Engineer: The target is a phosphoesterase: MKALILSDSHGLTELLEVISKRHREDVDLMIHCGDSELEIDAKELQGFHVVRGNCDFRGEFPEEFIHQENDVKIYATHGHLYGIKQTLQKLHYRCRELGATIACFGHSHMLGAEVIDGILFINPGSILLPRMRKEKTYAIIDTYGKSAKVIFYSIDGKELLSSSFDLNQ

The starting design is an 83-residue minibinder: MTPEEAVAQVKARSTDEDVKQMAQLFIYHLKRLRKSGGDPEMLAAIRDNYEEAAEYMQGRPQFAALRPHAEALDRLISEAERQ

A model of the two together, with the target as the first chain:
């Protein structure tokens, strides 16, 4: 299964469409991890499963998205309700409650991927306001069995980083 | 002139895409602030966005024309937070 993950677009419209058109025929899922700051019916969000971030209006987007496919359960949330700028502990606990194997989140604008206790935590960075690195980014996750490959792209579609992870406990 | 109209002039005169995008973000949040009615959740969201934007602009000279407007937005958010 392939999933396109992006986040923290903060009112951008055209770039969402560009990235969507670039990958939508090649991926099975498209996830926006919040702070889109668009209306829930914005055409630029079509095809995305969008979660609510701290900059979005209350009640328009769901706070979480859950997808099960074979041995993989993806949990997506923005992260602001879990204090992810300080720690992943609360998000990790929620993932264990859900039996999630992959957690996608945003909020910090800092791209990253790491495994903690068999759970892959992915932040795609921001397509507008990246932190720590200069690149504006998104990610694609490719899962097969209990393994995952994560590729980070710059917004122009160039691969920046890729890593493979084992999701076994 | 509204604060949003002042930022729109910076956006219109710039040739730097990063500056244009940041200016549009400021315009959006100035409008949200005016419509907030003092809602603490909306004010917190606007404050969070301002701080992310300010950190992104820090040390980047292309944003010089936006800095007075960032300071104005900071003051307007603070005024709303005190009410």
């Amino acid at each position: 299964m392939k999933a396109l993950i992006l986040s923290d677009s903060h009112g951008l419209t055209e770039l969402l469409e560009v990235i969507s058109k670039r990958h939508r025929e090649d991926v099975d899922l498209m996830i926006h991890c919040g702070d889109s700051e668009l209306e829930i019916d914005a055409k630029e969000l079509q095809g995305f499963h969008v979660v609510r971030g701290n900059c979005d209006f209350r009640g328009e987007f769901p706070e979480e998205f859950i997808h099960q496919e074979n041995d993989v359960k993806i949990y997506a949330t923005h992260g602001h309700l879990y204090g992810i700028k300080q720690t992943l502990q609360k998000l990790h606990y929620r993932c264990r409650e859900l039996g999630a194997t992959i957690a996608c989140f945003g909020h910090s604008h800092m791209l990253g991927a790491e495994v903690i206790d068999g759970i892959l935590f992915i932040n795609p960075g921001s397509i507008l306001l990246p932190r720590m690195r200069k690149e504006k980014t998104y990610a694609i996750i490719d899962t097969y069995g209990k393994s995952a490959k994560v590729i980070f792209y710059s917004i122009d579609g160039k691969e920046l980083l890729s890593s493979s992870f084992d999701l076994n406990q | 002139m509204t604060p949003e109209e002042a930022v729109a002039q910076v956006k219109a005169r710039s040739t730097d895409e990063d500056v244009k995008q940041m200016a549009q973000l400021f315009i959006y949040h100035l409008k949200r602030l005016r419509k907030s009615g003092g809602d603490p959740e909306m004010l917190a969201a606007i404050r969070d966005n301002y701080e992310e934007a300010a950190e992104y602009m820090q040390g980047r000279p292309q944003f010089a024309a936006l800095r007075p407007h960032a300071e104005a937005l900071d003051r307007l958010i603070s005024e709303a937070e005190r009410q």

Where is the site?

Analyst: It lies across target loops that include His10, Glu37, Asn54 to Arg58, His109 and Leu128 to Arg131. Nothing here is measured in a lab: the structures are computed, and each effect is judged from the predicted interface.

Engineer: What do Gln24Asn and Leu25Ile do together in the binder's helix 2?

Analyst: Predicted binding is about unchanged, so the starting design remains the current lead. One substitution shortens an amide and the other moves a hydrophobic branch. Neither design has a reliable placement on the target, so there are no contacts to compare.

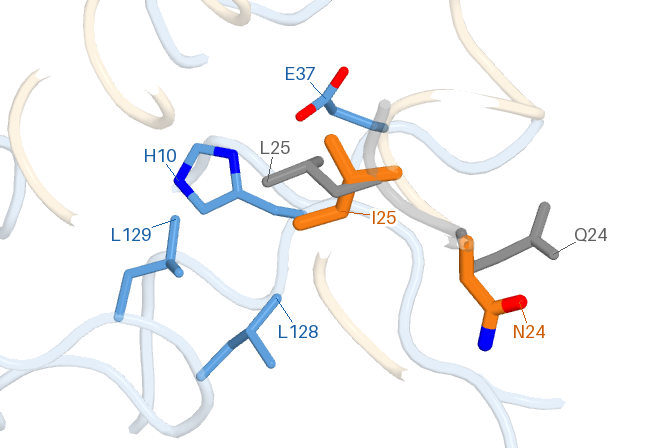
Gln24Asn and Leu25Ile with target His10, Glu37, Leu128 and Leu129, showing old side chains in gray, new ones in orange and target residues in blue. Each close-up shows one of several predicted models, with close polar atoms joined by dashes; the description keeps to bonds found in a majority of the models.

Engineer: How about Arg32Lys in helix 2 with Glu41Asp in helix 3?

Analyst: The mutant ties in silico and is not kept. Both substitutions preserve charge. Lys32 only grazes target Glu37, and Asp41 only grazes target Phe57.

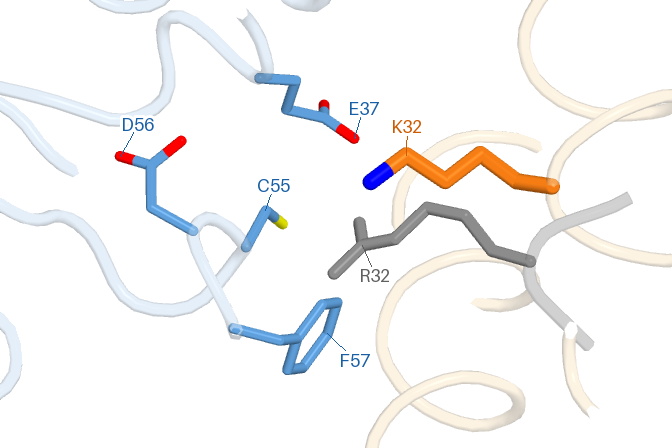
Arg32Lys with target Glu37, Cys55, Asp56 and Phe57.

Engineer: What does Glu55Pro do in helix 3?

Analyst: It leaves expected affinity about the same and is set aside. Pro55 rests against target Arg131, but proline cannot pair with that charge and tends to strain helices, which may offset the contact.

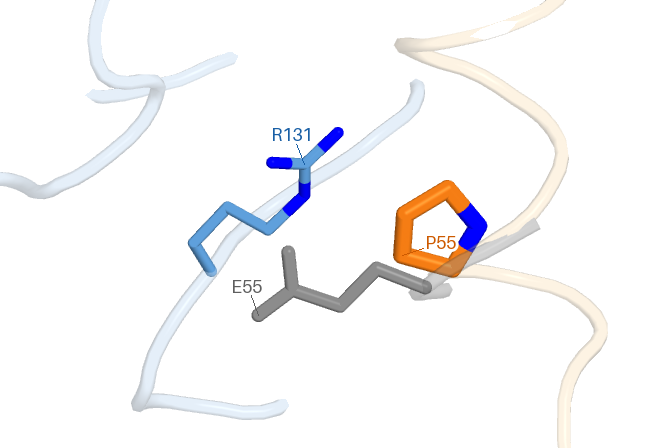
Glu55Pro with target Arg131.

Engineer: And Glu52Lys, in the same helix?

Analyst: No real change in binding is predicted, so the current lead stays. With the binder's position uncertain before and after, this reversal says little about which charge fits here.

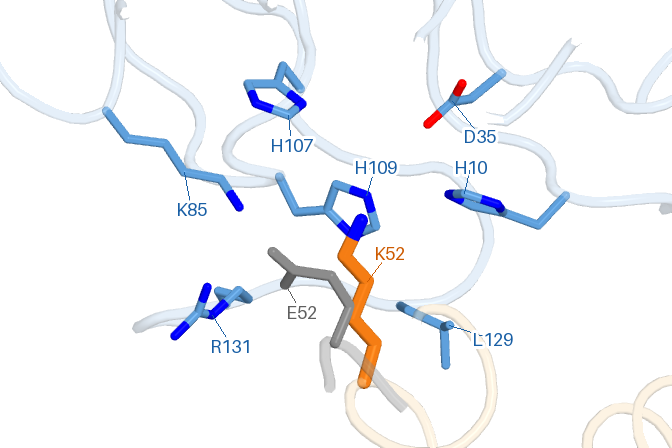
Glu52Lys with target His10, Asp35, Lys85, His109 and Arg131.

Engineer: What about Leu25Asp in helix 2?

Analyst: It is predicted to impair binding and is dropped. There is no dependable pose to explain why, though aspartate gives up hydrophobic surface and suits a helix less well than leucine.

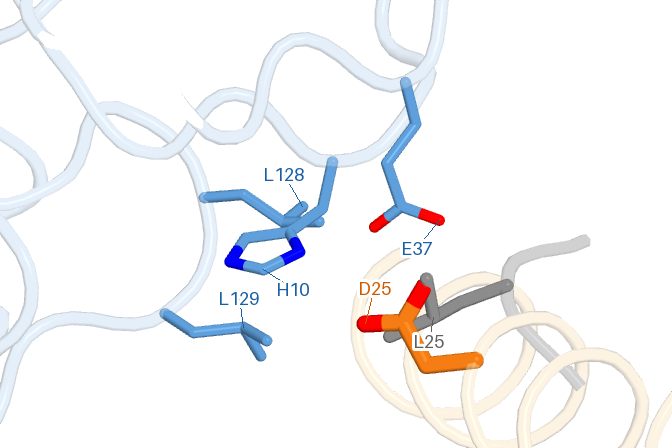
Leu25Asp with target His10, Glu37, Leu128 and Leu129.

Engineer: How do Tyr28Phe and Arg32Met fare, a turn apart on helix 2?

Analyst: The pair underperforms in silico and is discarded. It removes a hydroxyl and a positive charge, both potential polar partners for the target. The docking remains unresolved, and neither substitution can be singled out.

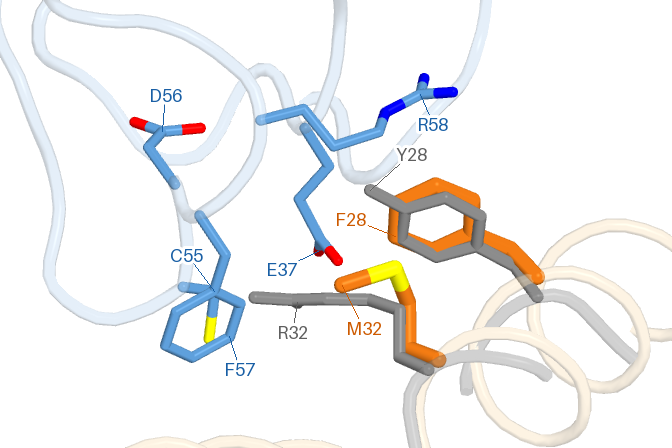
Tyr28Phe and Arg32Met with target Glu37, Cys55, Asp56, Phe57 and Arg58.

Engineer: And Arg32Gln alone?

Analyst: Expected affinity holds level, and the current lead stands. Glutamine is polar but neutral, so this charge seems dispensable while the binder has no settled pose.

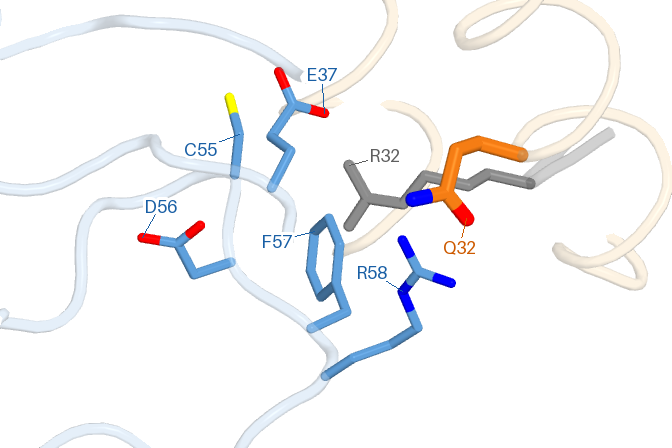
Arg32Gln with target Glu37, Cys55, Asp56, Phe57 and Arg58.

Engineer: What does Leu25Ile do by itself?

Analyst: It makes no appreciable difference in silico and is not adopted. Placement is still uncertain, but tolerating isoleucine and not aspartate suggests a preference for hydrophobic side chains here.

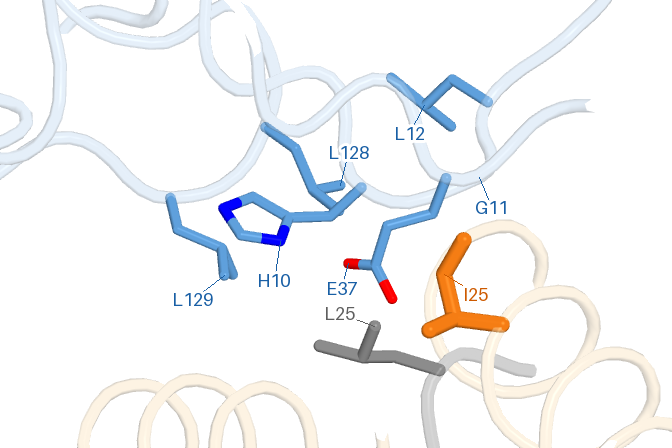
Leu25Ile with target His10, Gly11, Leu12, Glu37, Leu128 and Leu129.

Engineer: How about Met22Trp, earlier in helix 2?

Analyst: That is expected to reduce affinity, so Met22 stays. A large rigid ring may fit less easily than a flexible chain, but no trustworthy contacts support that inference.

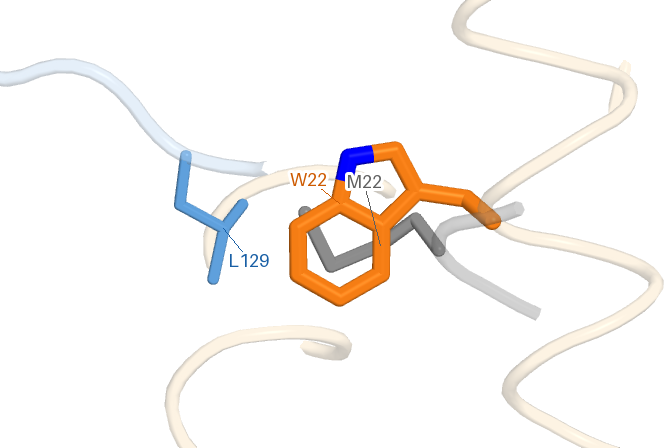
Met22Trp with target Leu129.

Engineer: What happens with Met42His and Glu52Asp, both in helix 3?

Analyst: They are predicted to improve binding greatly, and this mutant becomes the current lead. The previously unplaced binder now has a defined position. His42 lies against target Phe57, while Asp52 packs against target His109 and forms a salt bridge with target Arg131. Ring packing and charge pairing could each anchor the helix, but their contributions cannot be separated.

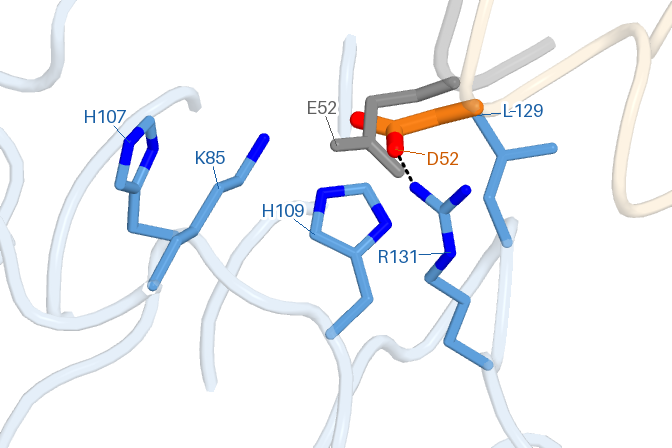
Glu52Asp with target Lys85, His107, His109, Leu129 and Arg131.

Engineer: On that background, what does Asn49Ser do in helix 3?

Analyst: It outperforms the current lead by a wide margin in silico and replaces it. Asn49 hydrogen-bonds to target His10, whereas Ser49 bonds to target Glu37 and packs against target Cys55.

The smaller side chain may let both helices settle differently. Binder Leu25 now meets target His10, and binder Tyr28 hydrogen-bonds to the backbone of target Glu37. Binder Glu41 trades packing on target Phe57 for a salt bridge with target Arg58, while binder Asp48 loses its bridge to target Lys85.

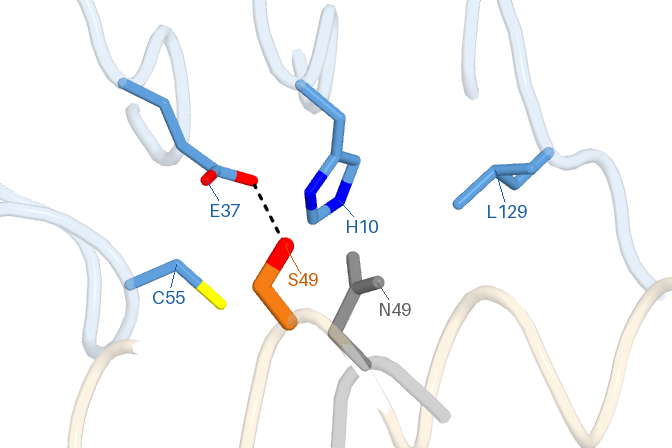
Asn49Ser with target His10, Glu37, Cys55 and Leu129.

Engineer: What about Leu25Val in helix 2?

Analyst: Predicted binding is essentially the same, and leucine is retained. Leu25 packs against target His10, while the shorter valine just brushes that residue and target Leu128. Close packing here appears optional.

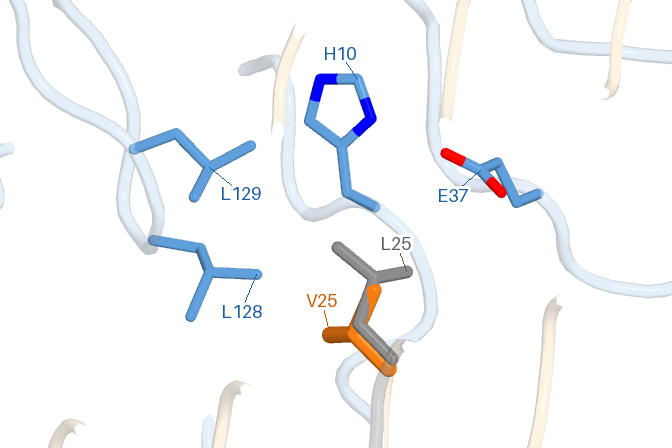
Leu25Val with target His10, Glu37, Leu128 and Leu129.

Engineer: And Ala45Leu in helix 3?

Analyst: Affinity is expected to fall, so the mutant is rejected. Ala45 sits against target Cys55 and Phe57, and leucine touches target Asp56 as well. However, binder Arg32 loses its hydrogen bond to the Cys55 backbone and its packing on Phe57, and binder Glu41 loses its bridge to target Arg58. The added bulk probably holds its neighbours away from this loop.

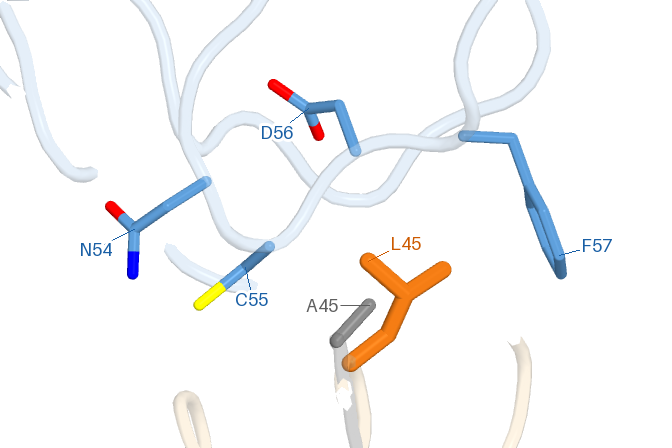
Ala45Leu with target Asn54, Cys55, Asp56 and Phe57.

Engineer: How does Tyr28His fare in helix 2?

Analyst: It is expected to enhance affinity and is carried forward as the current lead. Tyr28 packs against target Glu37 and hydrogen-bonds to its backbone. Histidine keeps those interactions, adds a bond to the Glu37 side chain and packs against target Gly11. A compact ring with polar nitrogens seems well matched to this acidic spot.

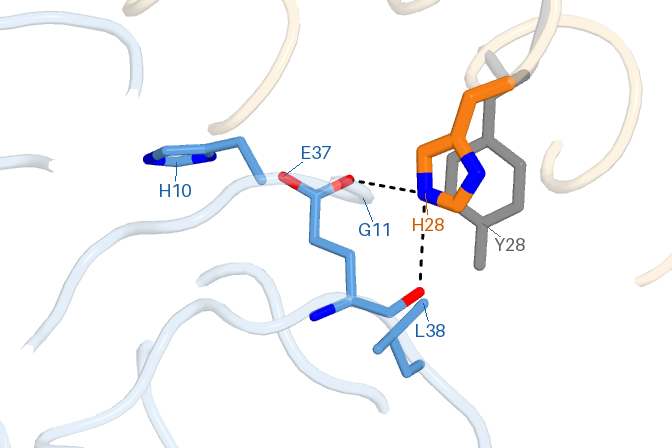
Tyr28His with target His10, Gly11, Glu37 and Leu38.

Engineer: What about Arg32His in helix 2 with Glu55Lys in helix 3?

Analyst: Together they are predicted to impair binding, and neither is kept. Arg32 forms a salt bridge with target Glu37, bonds to the backbone of target Cys55 and packs against Glu37 and Phe57. The shorter histidine retains only the Phe57 contact. Lys55 replaces the salt bridge to target Arg131 with simple packing and brings its positive charge near target Lys85.

Binder Met22 also loses contact with target Leu129, as does binder His28 with target Gly11. Either substitution, or both, could be responsible.

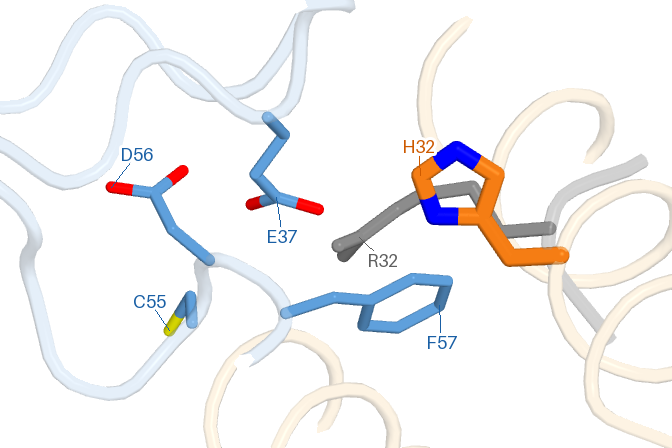
Arg32His with target Glu37, Cys55, Asp56 and Phe57.

Engineer: How about Met22Ile in helix 2 with Asp52Glu in helix 3?

Analyst: This mutant runs even in silico, leaving the current lead in place. Ile22 only skims target Leu129, where methionine packs. Glu52 keeps aspartate's contacts with target His109 and Arg131 and adds a salt bridge to target Lys85. It no longer touches target His10 or sits near the like charge of target Asp35. Binder His28 loses its bond to the side chain of target Glu37. Gains and losses may cancel, and either acid appears workable at 52 in this background.

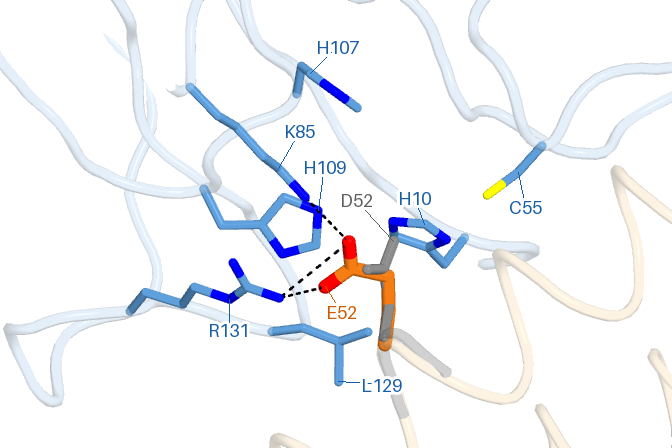
Asp52Glu with target His10, Lys85, His109 and Arg131.

Engineer: And Glu41Gln with Asp48Glu, both in helix 3?

Analyst: Expected affinity hardly moves, so they are not taken up. Gln41 gives up the salt bridge to target Arg58 but still packs there, touches target Phe57 and hydrogen-bonds to the backbone of target Asp56 and Arg58. Glu48 preserves aspartate's bond to target Asn54 and adds packing. The new contacts may compensate for the lost charge pair.

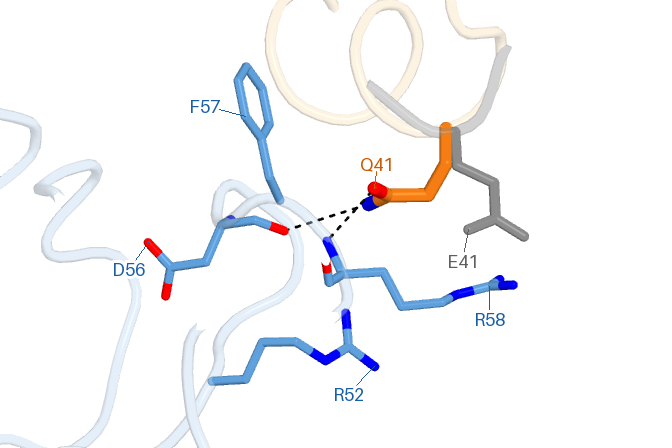
Glu41Gln with target Arg52, Asp56, Phe57 and Arg58.

Engineer: Which design is best overall?

Analyst: The one carrying Tyr28His, Met42His, Asn49Ser and Glu52Asp. It far outperforms the start in silico and has a confidently predicted interface.

Its sequence is: MTPEEAVAQVKARSTDEDVKQMAQLFIHHLKRLRKSGGDPEHLAAIRDSYEDAAEYMQGRPQFAALRPHAEALDRLISEAERQ

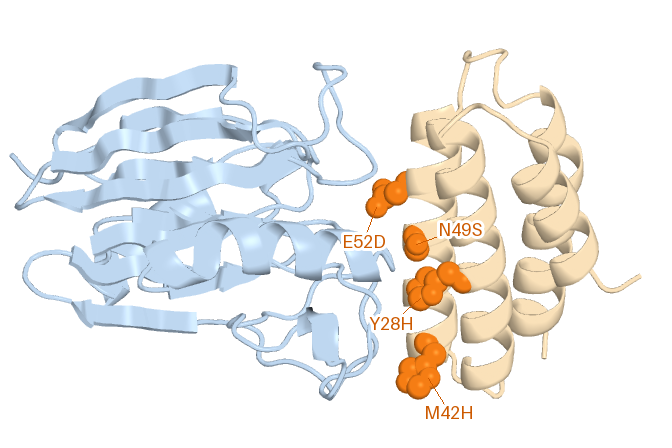
The whole final complex, with the target in pale blue, the binder in pale orange and side chains that differ from the start as orange spheres.

Engineer: What does this target want from a binder?

Analyst: The predictions favor polar partners around target Glu37: binder His28, Ser49 and the long, positive Arg32. Against target Cys55 and Phe57, they favor small side chains at binder positions 45 and 49, with His42 and Ile46 packing on Phe57. Acids at binder positions 52 and 55 suit target Arg131. The support is most direct for Ser49, His28 and Ala45, each compared through a single substitution.

Hydrophobic binder residues cover another patch, with Met22 and Tyr56 on target Leu129 and Leu25 on target His10. At the edges, binder Asp18 pairs with target Lys136 and binder Lys35 with target Glu39, though neither is varied. Position 25 accepts other aliphatic residues, and 41 and 48 tolerate similar polar ones when changed together.

The predictions disfavor leucine at 45 and, with less structural support, aspartate at 25, tryptophan at 22 and Tyr28Phe combined with Arg32Met. They also argue against Arg32His with Glu55Lys, a combination that breaks the charge pairing with target Glu37 and weakens it at target Arg131.